Client: The target is a polymerase beta nucleotidyltransferase domain-containing protein from Xanthomonadaceae: MDLEVIEAVLLKWARQEPIIAKIHLFGSRLRGDHRPDSDIDIAVELDLSAAPGVDFSDGFATFSRYSEHWEAELAQRLPIPVDLEFYHGPEETPILHAGLERSGKLIYEKFR

The starting nanobody is: QLQLVESGGGLVQPGGSLRLSCEASGFIDSIPNMYWYRQAPGKQRELVAFIYRNGKRNYADSVKGRFTISRDNAKNTVYLQMNSLRPEDTAIYYCVTFHDADFGYKIYWGKGTPVTVSS

Co-folded model of the target and the binder:
């Protein structure tokens, strides 16, 4: 499955998920040095105004609550597992931030 | 490999106090952001308190004024001081993080420490 097809599936999924604000693709599949069975790595940013209840943890509790559900939905749409990671900016997720700066691709943004 | 080990749980009377500890071990440069969750029998896990690496902290409304989270970076340990305990605080308490470069930003859970508040 080539990268363009993966991106199209992720975009269609993200548009149906009001809590997802942004999706970044990264990792070996974006670089092109992946194995055929490598996971699809994405980082998500959240729209907490679309989440039920109050999240006093700046999104961590919301991600923790929904991440297994989201991975299960994506497993029905893609033959390769999606590895979801929570991105919360350079101060809170600095190693992921550095990885996204080096080789990430923003593929979805709810608010433009 | 990062491991989180909770301790300090036990049986206590209403109005009593307990201090929970979460010791982080394995390869870490500094304690990451740390979260305390609890799970009462038959209920979903709920976030109780958190403390960021920079010391910023916050609490669920149900525990504000009674619980205090703190960190000791020299001991790689986060504490939850629980005062004025109530029967509804009965739960298994877990320390949690999602900041580990070796495995990305996946969620890591401790084993849990049980707390029972009963007269």
């Amino acid at each position: 499955m080539d990268l363009e097809v993966i991106e199209a599936v992720l975009l269609k999924w993200a548009r149906q998920e009001p809590i997802i604000a942004k999706i970044h693709l990264f990792g070996s599949r974006l670089r092109g040095d992946h194995r055929p069975d490598s996971d699809i790595d994405i980082a998500v940013e959240l729209d907490l105004s679309a989440a039920p209840g109050v999240d006093f943890s700046d999104g961590f509790a919301t991600f923790s609550r929904y991440s297994e559900h989201w991975e299960a939905e994506l497993a029905q749409r893609l033959p390769i597992p999606v590895d979801l990671e929570f991105y919360h900016g350079p101060e809170e997720t600095p190693i992921l931030h550095a990885g996204l700066e080096r080789s990430g691709k923003l593929i979805y943004e709810k608010f433009r | 490999q990062l491991q989180l080990v909770e301790s300090g749980g036990g049986l206590v009377q209403p109005g009593g106090s307990l201090r929970l500890s979460c010791e982080a071990s394995g390869f870490i440069d500094s304690i990451p952001n740390m979260y305390w969750y609890r799970q009462a029998p038959g209920k979903q896990r709920e976030l109780v308190a958190f403390i960021y690496r920079n010391g910023k902290r916050n609490y669920a409304d149900s525990v504000k004024g009674r619980f205090t989270i703190s960190r000791d970076n020299a001991k790689n340990t986060v504490y939850l001081q629980m005062n004025s305990l109530r029967p509804e605080d009965t739960a298994i308490y877990y320390c949690v993080t999602f900041h580990d470069a070796d495995f990305g930003y996946k969620i890591y859970w401790g084993k849990g420490t049980p707390v029972t508040v009963s007269s």

Consultant: All structures and outcomes here are model predictions, untested by experiment.

Client: The first mutant is Y52R/F98G. In the binder's CDR2, Y52 hydrogen-bonds to target D58 and rests against E92; in CDR3, F98 contacts target F60, F86 and T93. What happens?

Consultant: It far outperforms the start in silico and becomes the working design. R52 forms salt bridges with target D58 and E92, while G98 only grazes F60. Binder D100 gains a hydrogen bond to the target's L96 backbone, and binder Y105 trades target L96 for F86. Arginine plausibly suits the acidic patch, and glycine may let CDR3 settle, but their contributions can't be separated.

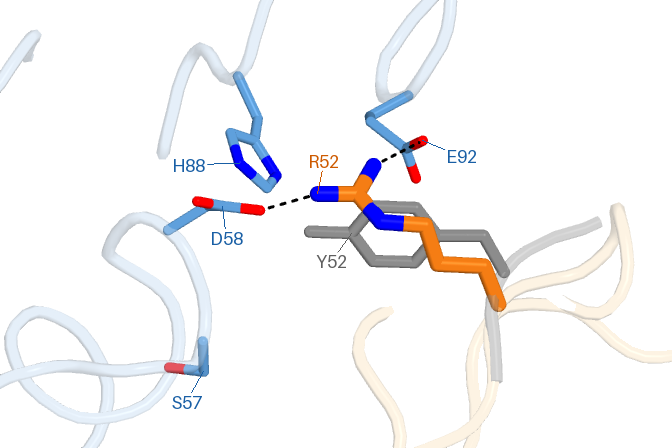
Y52R, with the old side chain gray, the new one orange, and target S57, D58, H88 and E92 blue. In every panel, a dashed line is a polar contact in that particular model; the text goes by what most predictions agree on, which may be fewer bonds.

Client: What about D100M in CDR3? The aspartate lies against target T93 and I95 and hydrogen-bonds to the backbone of I95 and L96.

Consultant: It underperforms the working design in silico. M100 keeps only the I95 packing, and binder N33, Y37 and Y105 lose contacts too. Methionine probably can't replace a carboxylate that accepts hydrogen bonds from backbone amides.

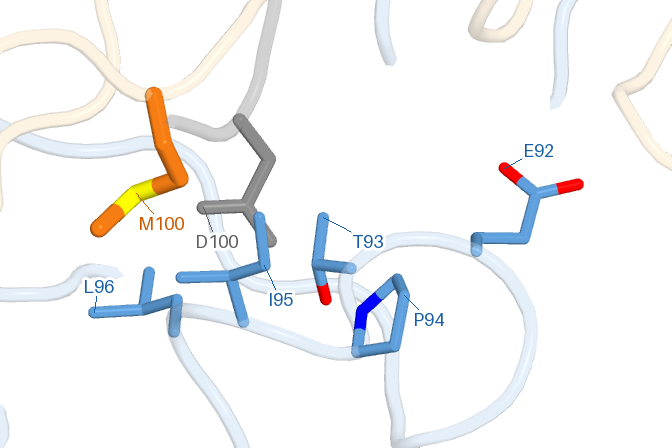
D100M beside target residues E92 through L96.

Client: And Y59G/G104A? Y59 in CDR2 just brushes target F56, as G104 in CDR3 does target E85.

Consultant: In silico, this pair underperforms. Both positions remain marginal to the interface, so the contacts don't explain it. Adding or removing glycine may change which backbone shapes are favored.

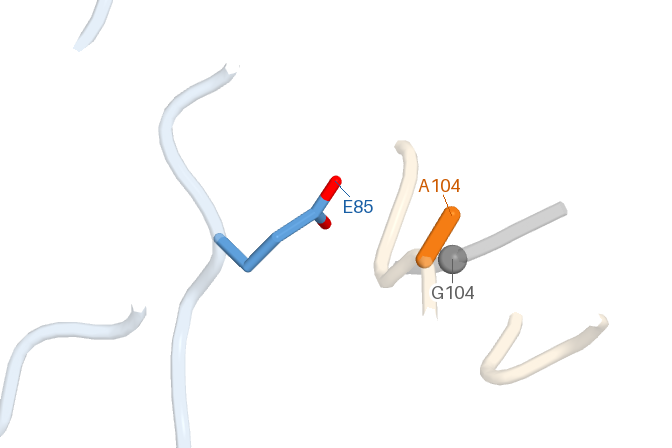
G104A with target E85.

Client: What comes of T97F/D100V? T97 in CDR3 hardly reaches target F60, while D100 bonds to the target backbone at I95 and L96.

Consultant: It underperforms severely in silico, with no credible bound structure to inspect. Valine's side chain can't make those bonds, and a bulky ring at 97 might also disturb the loop's base.

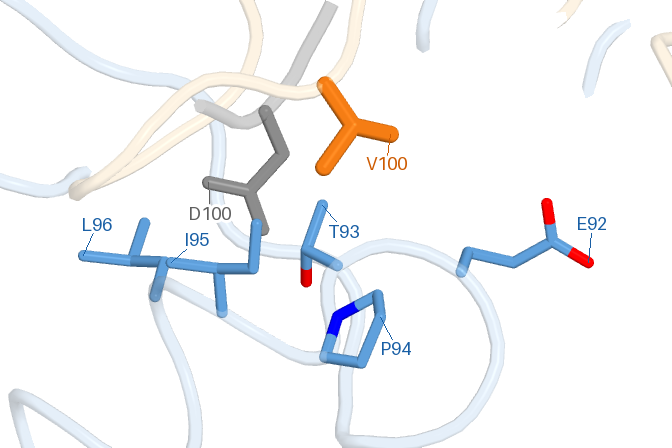
D100V and target E92 through L96.

Client: A101P/K106N changes CDR3, where A101 grazes target I95 and K106 forms a salt bridge with target D83. How does it fare?

Consultant: It underperforms in silico. P101 has no lasting contact, N106 only skims target D83 to E85, and binder D100 loses its T93 packing and I95 hydrogen bond. The missing charge pair or proline's rigidity could be responsible.

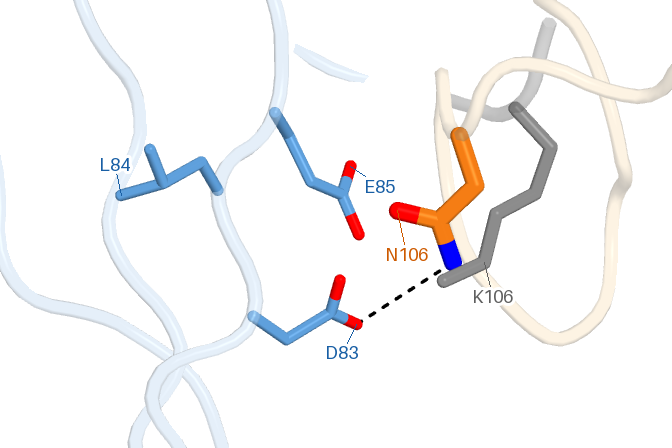
K106N near target D83, L84 and E85.

Client: Take F50L/D100L. F50 in CDR2 sits against target F56 and S57, while D100 engages target T93, I95 and L96.

Consultant: The mutant underperforms in silico. L50 keeps the same partners, but L100 retains only packing against I95. Losing the backbone bonds likely outweighs new contacts from binder R52 and R53, though F50L may contribute.

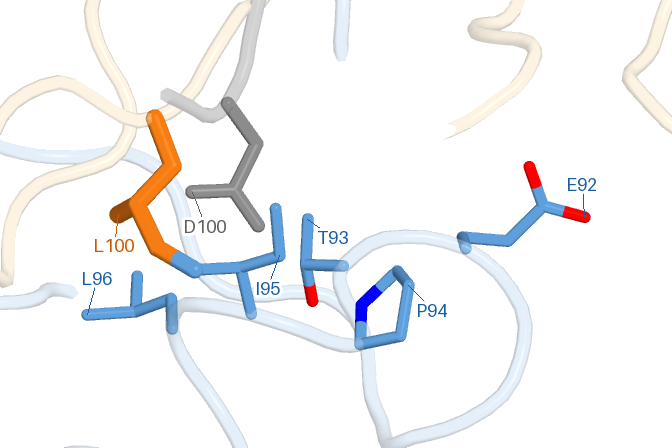
D100L alongside target E92 through L96.

Client: What does I107Y do? This CDR3 isoleucine nestles against target F60, F63 and S64.

Consultant: It underperforms by a wide margin in silico. No reliable bound arrangement emerges, so there are no new contacts to read. A large ring with a polar tip may not fit where a compact, branched side chain meets the target helix.

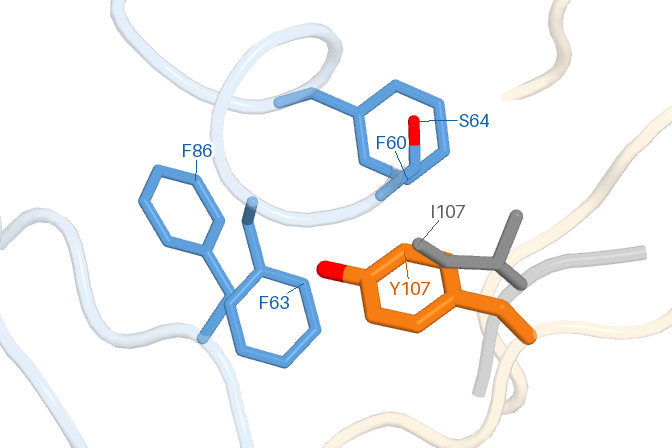
I107Y with target F60, F63, S64 and F86.

Client: And Y59L/I107S? Y59 lightly touches target F56, and I107 covers that same helix.

Consultant: This underperforms badly in silico, with no dependable placement on the target. Serine probably supplies too little hydrophobic surface. Together with the tyrosine result, that suggests both size and nonpolar character matter at 107, although Y59L clouds the comparison.

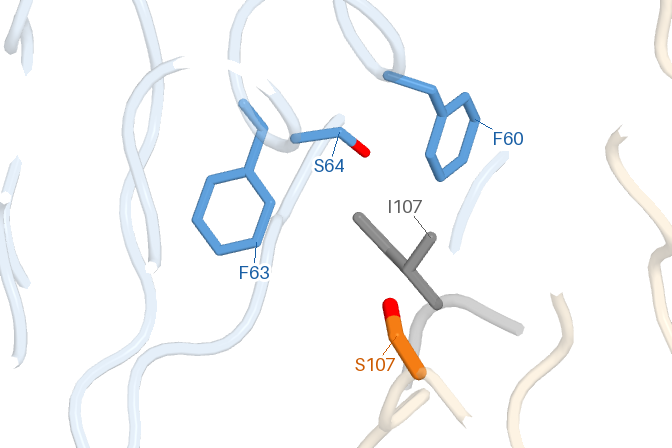
I107S facing target F60, F63 and S64.

Client: How about I31L/R57S, in CDR1 and CDR2 respectively? Neither original residue touches the target consistently.

Consultant: It outperforms the working design in silico, and both edits carry forward. Binder L31 and S57 make no stable contact either. However, binder R53 takes over the salt bridge to target E92 from R52, and binder N58 gains a hydrogen bond to the target's F56 backbone. The benefit looks indirect, perhaps through loop positioning.

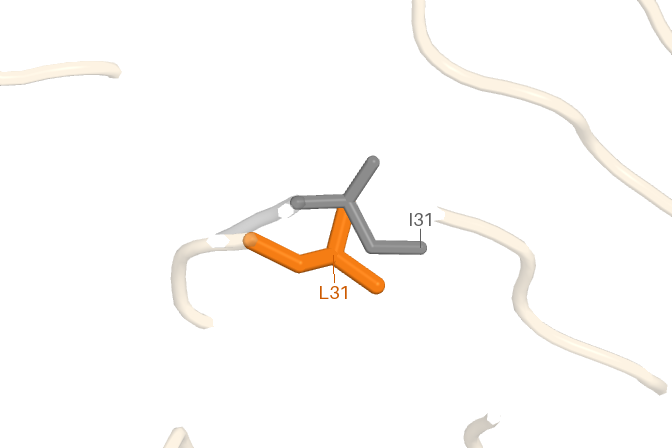
I31L, with no target residue near enough to draw.

Client: Consider V96L/D100N in CDR3. V96 leans on target F60; D100 contacts target T93, I95 and L96, with its backbone bonds in place.

Consultant: It underperforms heavily in silico, and the complex is too uncertain to interpret. Leucine might crowd F60, and neutral asparagine is a weaker hydrogen-bond acceptor than aspartate. Either could matter.

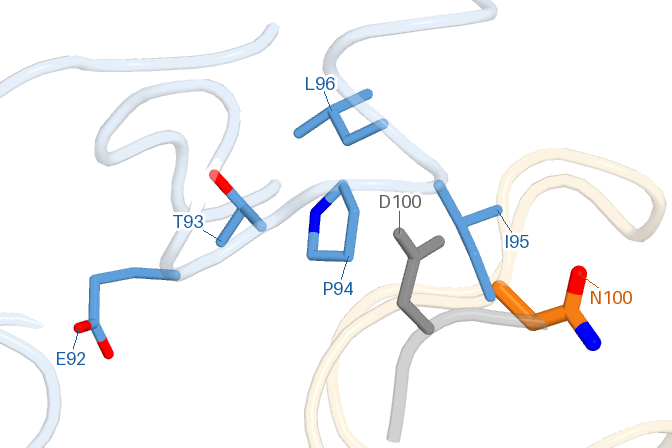
D100N next to target E92 through L96.

Client: What of T97D/D100E? T97 only brushes target F60, and D100 holds the target's I95 and L96 backbone.

Consultant: In silico, it greatly underperforms. E100 preserves the hydrogen bonds but loses packing against L96, and D97 has no persistent contact. Binder Y37 also comes off target F60, while the E92 salt bridge returns from binder R53 to R52. A new charge at the loop's base, or glutamate's extra length, may shift the fit.

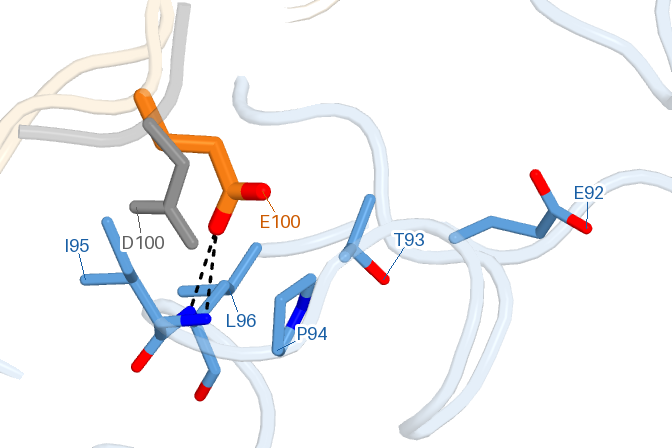
D100E with target E92 through L96.

Client: Now Y35I/N58V. Y35 in CDR1 presses against target F60, while N58 in CDR2 contacts target F56 and bonds to its backbone.

Consultant: That mutant underperforms sharply in silico and yields no trustworthy complex. Isoleucine lacks the aromatic face, and valine's side chain can't hydrogen-bond, so the fit around either target phenylalanine could suffer.

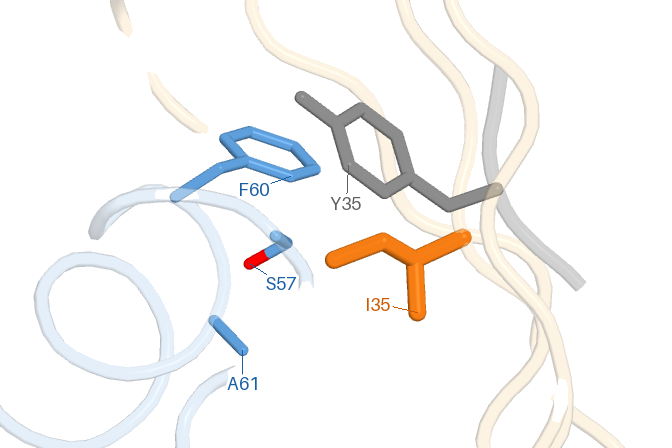
Y35I near target S57, F60 and A61.

Client: What about D100F alone, replacing the aspartate against target T93, I95 and L96?

Consultant: It substantially underperforms in silico. F100 leaves that segment and lies against target E85, while binder Y105 loses target T93. The bulky ring can't make aspartate's hydrogen bonds and seems to displace the loop.

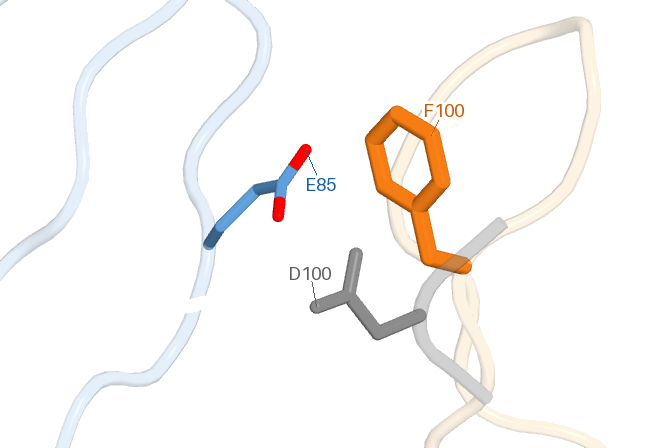
D100F with target E85, the old binder overlaid on the new pose.

Client: And Y35W/G98L? Y35 rests on target F60, which G98 scarcely touches.

Consultant: The working design far outperforms it in silico. The mutant's position on the target is unresolved, but enlarging both residues may fill the space that F60 needs.

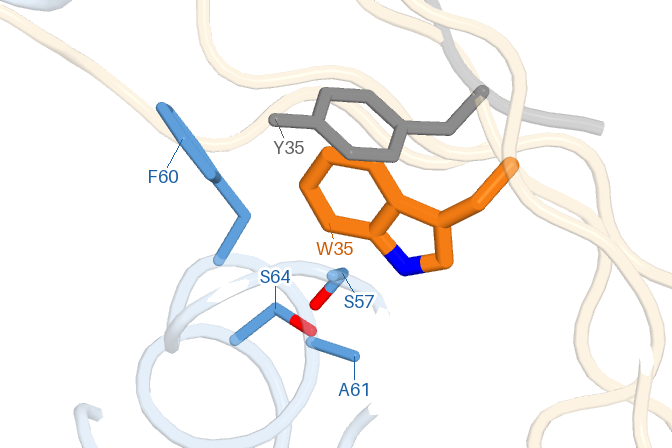
Y35W beside target S57, F60, A61 and S64.

Client: How does Y35R/R52L do? Y35 contacts target F60, and R52 makes a salt bridge with target D58.

Consultant: It underperforms drastically in silico, with no convincing binding arrangement. Leucine can't pair with D58's charge, and arginine at 35 would put a charge beside a hydrophobic ring. Either edit might account for the drop.

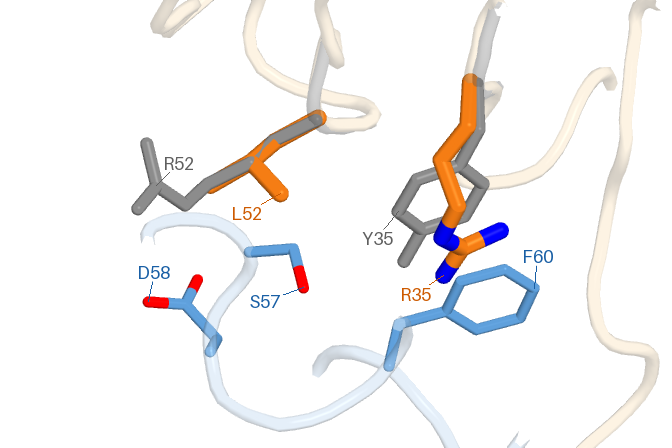
Y35R/R52L overlaid on the earlier design's pose, with target S57, D58 and F60.

Client: R52K/D100E keeps both charges, where R52 pairs with target D58 and D100 bonds to the target's I95 and L96 backbone. What is the result?

Consultant: In silico, it underperforms. K52 retains the salt bridge and E100 the hydrogen bonds, but the packing against target L96 goes. Binder R53 also loses its bridge to target E92, and binder N58 its bond to target F56. Length and shape apparently matter beyond charge at one or both positions.

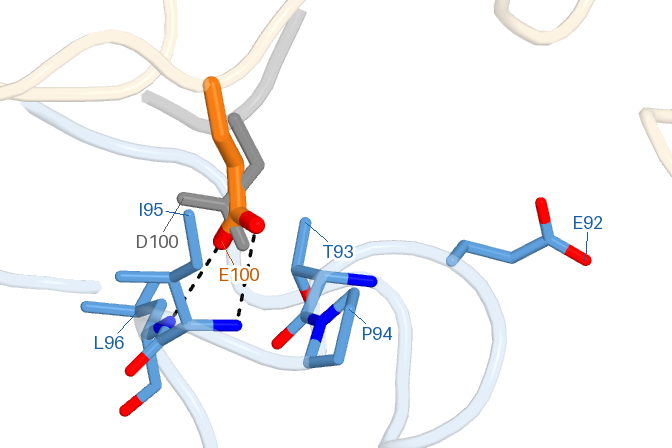
D100E facing target E92 through L96.

Client: And A101S? The alanine makes only glancing contact with target I95.

Consultant: It outperforms the working design in silico and replaces it. S101 still just grazes I95, but neighboring binder D100 now also rests against target P94. A small polar side chain may suit this edge of the interface and help position the aspartate.

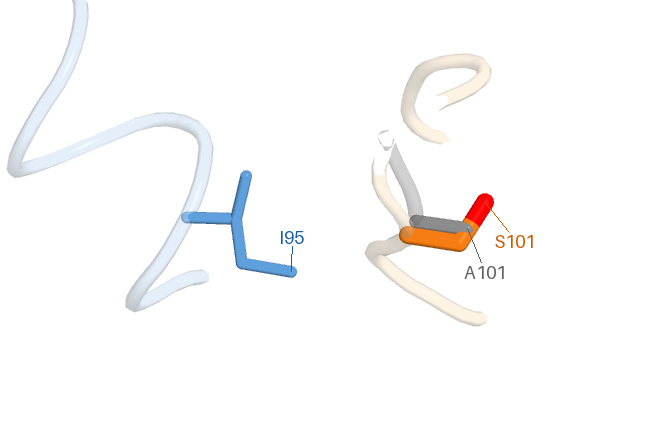
A101S with target I95.

Client: What about G98S/Y105F in CDR3? G98 skims target F60; Y105 lies against target E85, F86, H88 and T93, and its backbone hydrogen-bonds to E85.

Consultant: The pair underperforms by a long way in silico. S98 now presses on F60, and F105 keeps the backbone bond but exchanges target H88 for F63. Binder N33 and R53 lose packing against target E92, and R53 loses its salt bridge. A side chain at 98 or the missing hydroxyl may nudge the interface out of register.

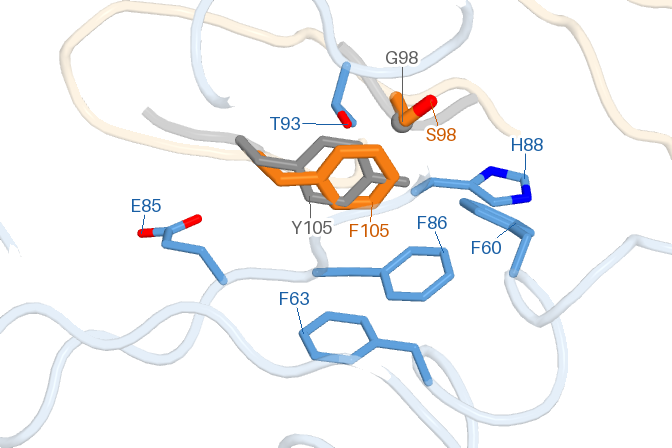
G98S/Y105F with target F60, F63, E85, F86, H88 and T93.

Client: Which design comes out best overall?

Consultant: The one carrying I31L/Y52R/R57S/F98G/A101S, which far outperforms the start in silico and has a confidently predicted interface. Its sequence is: QLQLVESGGGLVQPGGSLRLSCEASGFIDSLPNMYWYRQAPGKQRELVAFIRRNGKSNYADSVKGRFTISRDNAKNTVYLQMNSLRPEDTAIYYCVTGHDSDFGYKIYWGKGTPVTVSS

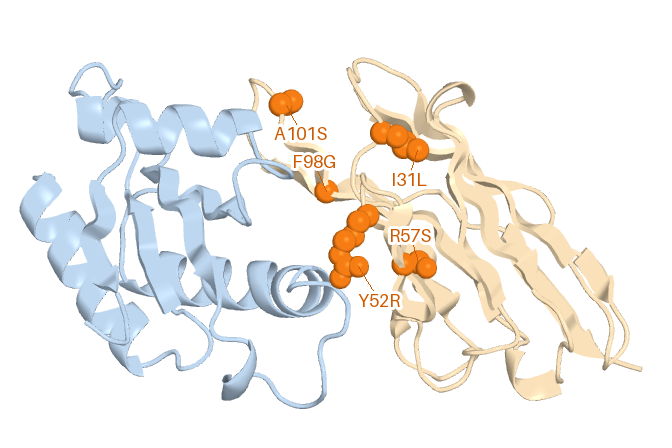
The final complex, with the target pale blue, the binder pale orange, and side chains that differ from the start as orange spheres.

Client: So what does this target want from a binder?

Consultant: The predictions favor a close, largely hydrophobic fit around two target phenylalanines. Binder Y35, Y37, V96 and I107 surround F60, while binder L47, F50, N58 and A60 meet F56. A compact nonpolar residue is favored at 107, as are tyrosine at 35 and glycine at 98, though the evidence for those two comes only from paired edits. Binder Y105 adds an aromatic surface along target E85 and F86.

On the polar side, they favor arginines at 52 and 53 facing target D58 and E92, and aspartate at 100 bonding to the target's I95 and L96 backbone, with serine beside it at 101. Every mutant replacing that aspartate underperforms in silico. The predictions argue against hydrophobic residues at 100, extra bulk or charge around target F60, and assuming that a swap preserving charge also preserves the fit.